Engineer: The target is the RNase III domain of ribonuclease 3 from Acinetobacter baumannii.

Target sequence: DPRLLSRIGYQFKQPELLQLALTHRSVSHKYNYERLEFLGDSLLGMIIANYLYHAYPHENEGRLTRMRATLVRQEALGKIATDLQLSRCLILSTGELKSGGHHRESILADTVEAIIGAIYLDSS

Starting minibinder: MTLYEILNRRIDELEKRLPGRDDPARRAIRYARSQLKKYLRDSKGWERLAFMIFMLAILRYLADELDEDDDRRRRRRRRRR

Predicted starting complex, target first:
Amino acid sequence: DPRLLSRIGYQFKQPELLQLALTHRSVSHKYNYERLEFLGDSLLGMIIANYLYHAYPHENEGRLTRMRATLVRQEALGKIATDLQLSRCLILSTGELKSGGHHRESILADTVEAIIGAIYLDSS
Amino acid sequence: MTLYEILNRRIDELEKRLPGRDDPARRAIRYARSQLKKYLRDSKGWERLAFMIFMLAILRYLADELDEDDDRRRRRRRRRR
Repeated sequence: DPRLLSRIGYQFKQPELLQLALTHRSVSHKYNYERLEFLGDSLLGMIIANYLYHAYPHENEGRLTRMRATLVRQEALGKIATDLQLSRCLILSTGELKSGGHHRESILADTVEAIIGAIYLDSS
Repeated sequence: MTLYEILNRRIDELEKRLPGRDDPARRAIRYARSQLKKYLRDSKGWERLAFMIFMLAILRYLADELDEDDDRRRRRRRRRR
């Protein structure tokens, strides 16, 4: 979807990575966004951890961990998915689509992280 | 509308609400603008996207805090009745 790429501001060299990031496990248990989500979660966490480390040098690790969790909780990522209009871009099974999966906050949040992972692999 | 444009719009909206507000809110806005300029110039790819997502999360948190503060002020005014 070229409008999604414009909204993100990134051009994929390997468009199959974006397709994988948009694919829910309801379509394929083997080829779906979950491994990309795992990678993207770590990458987003790194950006946030680096900020928190330098901004709050006297806070203990437990406090920093709670701050990071608040910033990237499911609701926050779901809102970003709305800004990106991801709902219409998701690749879901017919059953999952009929059950409203394209509006499910957890799926939308997972997809945001998966896109980060996909861009990382495509650009590295 | 690009994510970058959405980010700038939300920064502008929150900045209008800051007169008379404390230093953490001003710090967050100043940080967001500074980092956005840096990442627009220096970063591409996943780092830029991850940073913009992070900034949107911070700005949403700040907006929620300002909304709660506004609600508290409204409740205090109602106590006079």

Analyst: Every structure and binding effect here is a computed estimate, presumably reasonable but not measured.

Engineer: What happens when the first step changes binder methionine 1 to glutamine?

Analyst: It is predicted to be neutral. Either side chain at this loop position only grazes target Arg7. Binder Ile58 picks up a contact with target Leu71, but the parent sequence, meaning the best design so far, stays as it is.

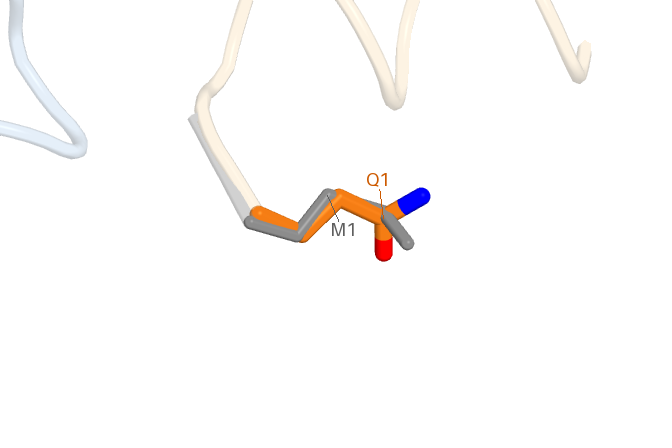
Methionine 1 to glutamine, with the old side chain gray and the new one orange; target residues, blue in close-ups, are too distant to appear here. The close-ups each come from a single predicted structure, whose polar contacts are dashed; the text goes by what most predictions agree on, which may be fewer bonds.

Engineer: And leucine 3 to methionine, in the binder's first helix?

Analyst: That ranks lower, so leucine stays. Leu3 rests against target Leu84, and its backbone hydrogen-bonds to the backbone of target Arg7. With methionine, the model cannot place the binder reliably. Branched leucine may fit better than a longer, more flexible chain, but there are no dependable new contacts to confirm that.

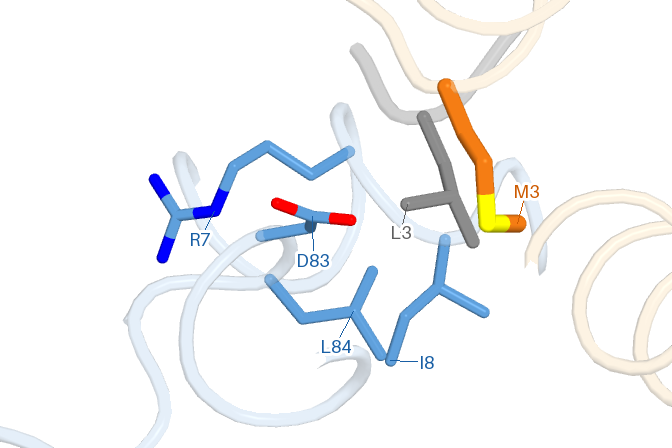
Leucine 3 to methionine, with target Arg7, Ile8, Asp83 and Leu84.

Engineer: What about phenylalanine 51 to leucine, in the binder's third helix?

Analyst: It ties with the parent sequence and is not kept. Phenylalanine only brushes target Ile47, whereas leucine packs against it, and binder Tyr61 gains contact with target Thr70. Added contacts do not always improve the prediction.

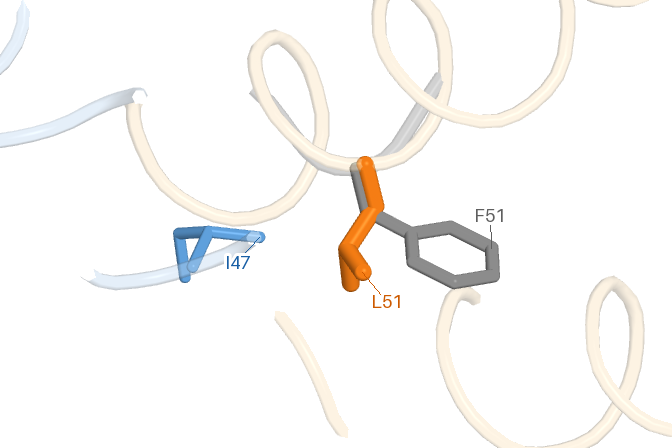
Phenylalanine 51 to leucine, beside target Ile47.

Engineer: Further along that helix, how does tyrosine 61 to leucine fare?

Analyst: The ranking is about the same, and tyrosine remains. Tyr61 has no steady partner in the parent sequence, while leucine lies against target Thr70 and Leu71. That patch seems to offer little reward.

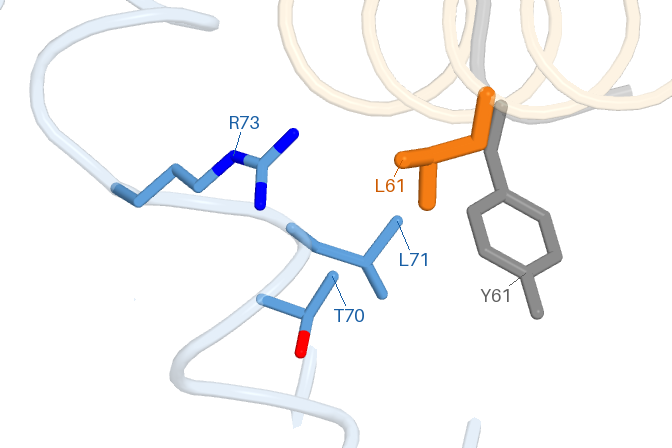
Tyrosine 61 to leucine, with target Thr70, Leu71 and Arg73.

Engineer: Back in the first helix, what does arginine 10 to histidine do?

Analyst: It is predicted to be deleterious and is dropped. Arg10 forms a salt bridge with target Asp83. Histidine, shorter and mostly uncharged, makes no lasting contact, although binder Tyr61 now meets target Thr70. The lost bridge is a possible contributor, but one substitution cannot show that it is required.

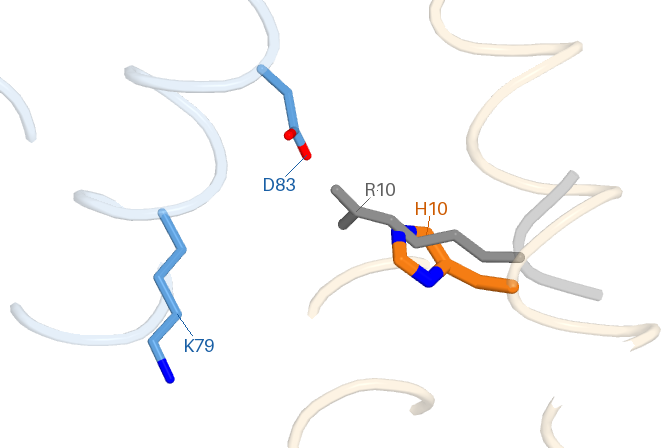
Arginine 10 to histidine, with target Lys79 and Asp83.

Engineer: And binder tyrosine 61 to serine?

Analyst: Neutral by the score, so the parent sequence stands. Neither residue holds a steady contact with the target, which may be why removing the ring costs nothing evident.

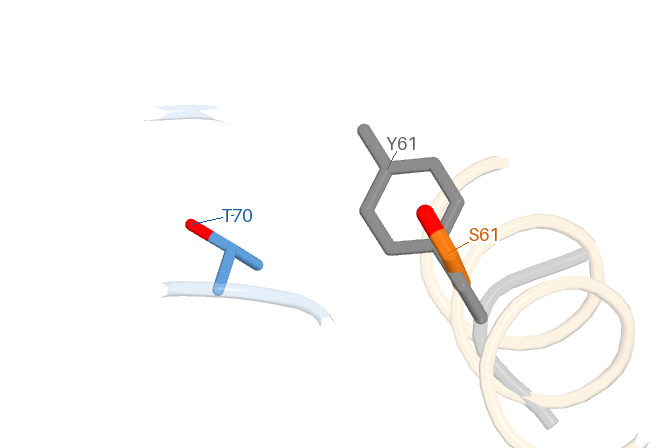
Tyrosine 61 to serine, near target Thr70.

Engineer: What comes of isoleucine 53 to glutamate, in the third helix?

Analyst: That design is far less likely to bind, by the model, and is discarded. Ile53 sits among target Leu44, Ile80 and Ile116, all hydrophobic. With glutamate, no trustworthy arrangement of the complex emerges. The likely reason is the cost of stripping water from a charged group and burying it among nonpolar side chains.

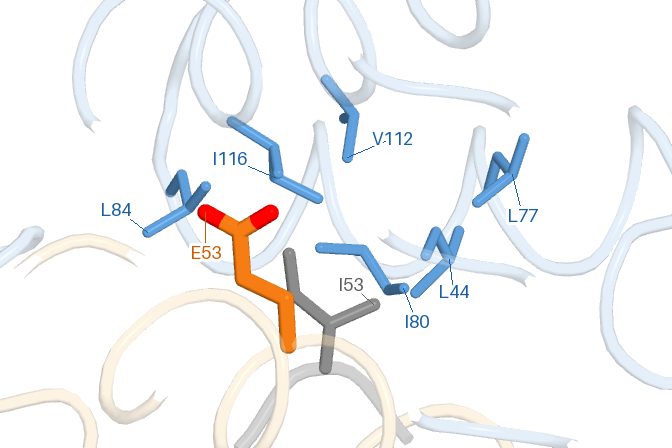
Isoleucine 53 to glutamate, with target Leu44, Leu77, Ile80, Leu84, Val112 and Ile116.

Engineer: One helical turn along, what about leucine 56 to phenylalanine?

Analyst: It ranks level with the parent sequence, which keeps leucine. Both side chains lean on target Ile80, and the variant adds a contact between binder Tyr39 and target Ile47. The site appears to accept either an aliphatic or an aromatic group.

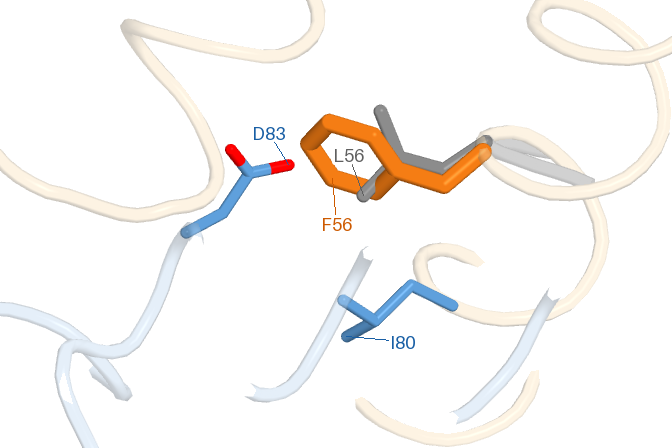
Leucine 56 to phenylalanine, with target Ile80 and Asp83.

Engineer: And next door, alanine 57 to leucine?

Analyst: This is predicted to be beneficial, and Leu57 enters the parent sequence. Alanine scarcely reaches target Leu71 and Ala76, whereas leucine nestles against Val72, Ala76, Leu77 and Ile80. It probably fills hydrophobic space that a methyl group leaves empty. Nearby, binder Phe54 trades target Leu71 for Ile47, and binder Tyr61 settles against target Thr70.

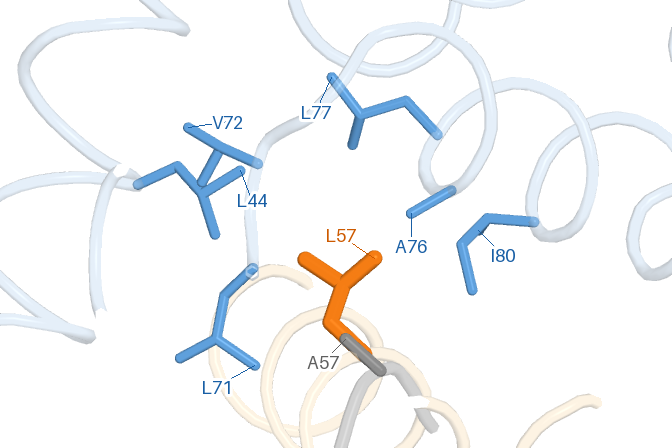
Alanine 57 to leucine, with target Leu44, Leu71, Val72, Ala76, Leu77 and Ile80.

Engineer: With Leu57 in place, what does binder tyrosine 61 to serine do?

Analyst: It is again predicted to be neutral and is not adopted. This time tyrosine has a contact with target Thr70 to lose, and serine only skims target Leu71. The Thr70 contact therefore seems dispensable.

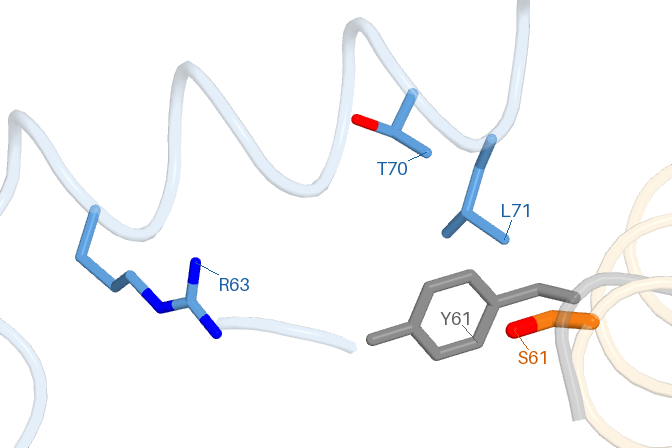
Tyrosine 61 to serine, with target Arg63, Thr70 and Leu71.

Engineer: How about its neighbour, arginine 60 to glutamine?

Analyst: The variant is superior by the score and becomes the parent sequence. Arg60 lies against target Lys79, bringing two positive charges together. Glutamine keeps that packing without the charge, so relief of repulsion is a plausible explanation.

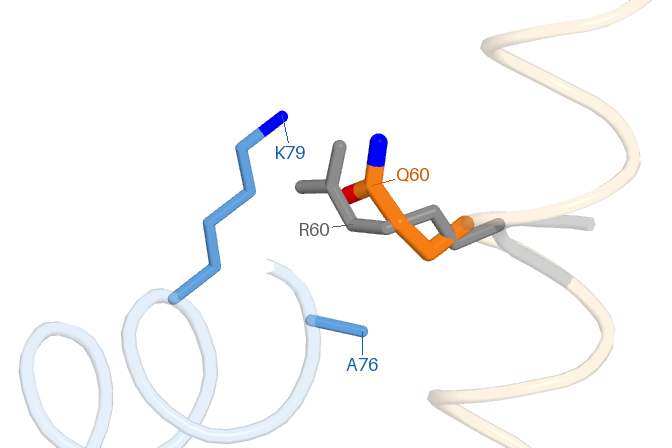
Arginine 60 to glutamine, with target Ala76 and Lys79.

Engineer: What follows from changing binder arginine 10 to lysine?

Analyst: The ranking hardly moves, and arginine stays. Lysine is also long and positive, and it makes the same salt bridge with target Asp83.

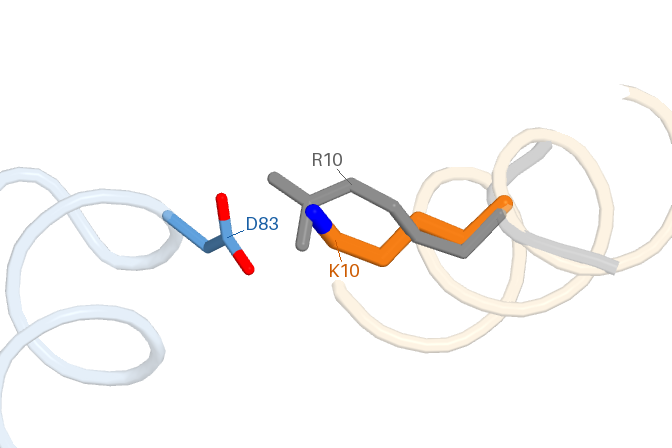
Arginine 10 to lysine, beside target Asp83.

Engineer: And arginine 10 to threonine?

Analyst: It is about as likely to bind, by the model, so the parent sequence is unchanged. Threonine gives up the bridge to target Asp83 and finds no steady replacement. The bridge thus looks optional, at least in this parent sequence, and the contacts alone do not explain why histidine ranks lower in the earlier step.

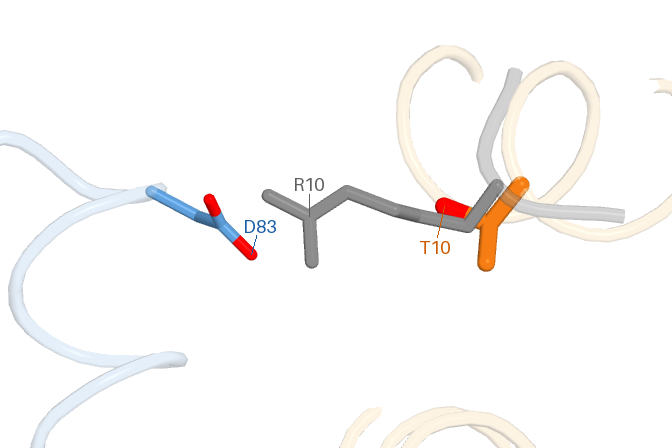
Arginine 10 to threonine, with target Asp83.

Engineer: Near the start of the third helix, how does glycine 45 to proline do?

Analyst: It ranks higher and is carried forward. Glycine makes only glancing contact with target Tyr10 and Ile119, while the proline ring presses against Tyr10 and Ser123. Binder Ala50 also gains contact with target Ile116. Proline is often tolerated in the first turn of a helix, and here it may both stiffen the backbone and add packing surface.

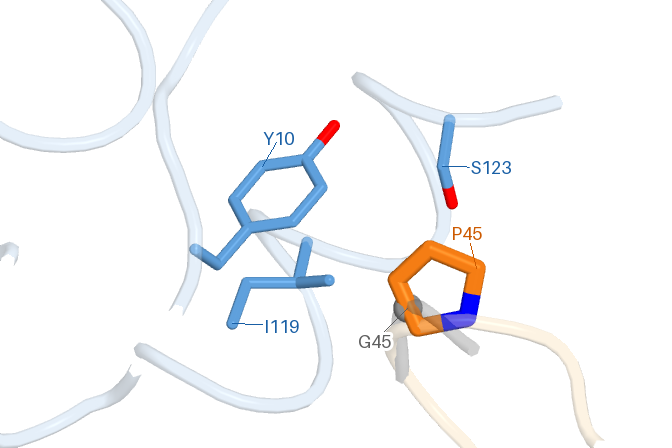
Glycine 45 to proline, with target Tyr10, Ile119 and Ser123.

Engineer: In the binder's second helix, what about alanine 28 to glutamate?

Analyst: The design is more likely to bind, by the model, so Glu28 joins the parent sequence. Alanine has no stable partner, but glutamate reaches target Tyr56 and forms a hydrogen bond. Binder Tyr31 gains packing with target Tyr51 and Ala55, as does binder Ala32 with Tyr51. Meanwhile, binder Leu49 loses target Ile8, and binder Phe54 loses target Ile47. The new bond may help seat the second helix, outweighing those losses.

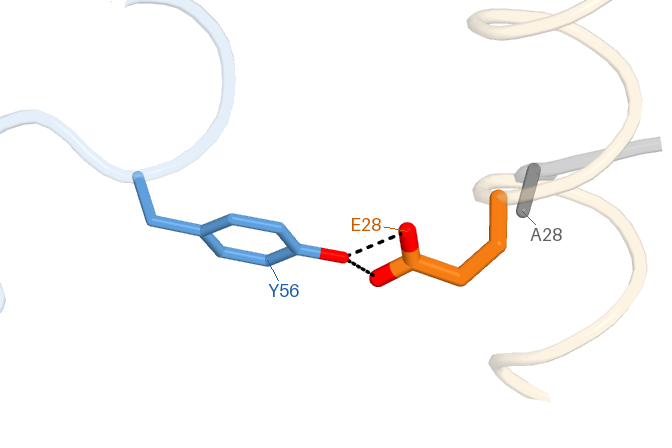
Alanine 28 to glutamate, beside target Tyr56.

Engineer: And leucine 49 to glutamine, in the third helix?

Analyst: That step is predicted to be neutral, and leucine is retained. Leu49 touches target Ile116, whereas glutamine hydrogen-bonds to the backbone of target Ile8 and rests on Ile119. Binder Leu3, Ala50 and Ile53 lose their respective contacts with target Leu84, Ile47 and Leu44, so gains and losses may cancel.

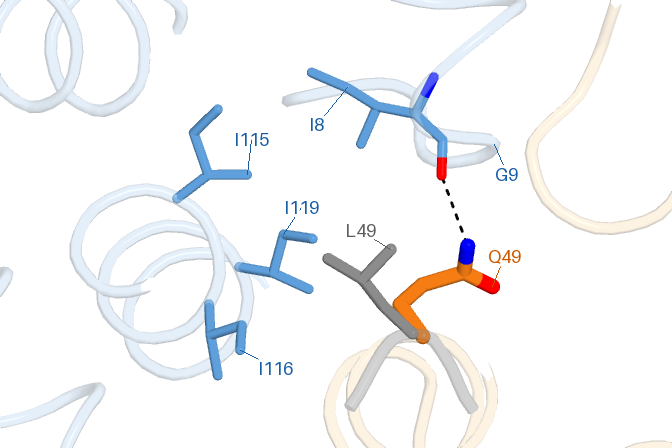
Leucine 49 to glutamine, with target Ile8, Gly9, Ile115, Ile116 and Ile119.

Engineer: Which design comes out best overall?

Analyst: The one combining alanine 57 to leucine, arginine 60 to glutamine, glycine 45 to proline and alanine 28 to glutamate. It ranks far higher than the start, and its interface is predicted with confidence.

Final sequence: MTLYEILNRRIDELEKRLPGRDDPARREIRYARSQLKKYLRDSKPWERLAFMIFMLLILQYLADELDEDDDRRRRRRRRRR

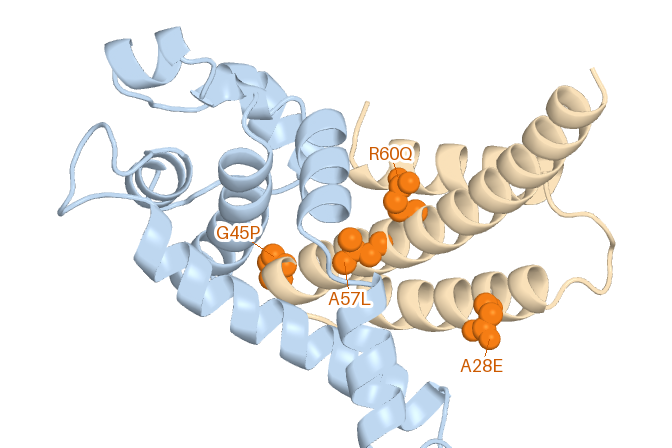
The whole final complex, with the target pale blue, the binder pale orange and the side chains that differ from the start as orange spheres.

Engineer: So what does this target want from a binder?

Analyst: The predictions favor a hydrophobic helix face laid across target Leu44, Ile47, Ile80 and Ile116. Binder Trp46, Ala50, Ile53, Phe54 and Leu57 form its core, though the roles of Trp46, Ala50 and Phe54 are inferred from contacts alone. Position 53 appears to need a nonpolar side chain, and 57 does better with leucine's bulk than with alanine.

Around that core, the model prefers a binder with proline at 45, uncharged glutamine at 60 beside target Lys79, and glutamate at 28 to accept a hydrogen bond from target Tyr56. Binder positions 1, 49, 51, 56 and 61 tolerate the alternatives tried, and 10 accepts arginine, lysine or threonine. The predictions argue against methionine at 3, histidine at 10, a positive charge at 60 and, most strongly, a buried negative charge at 53.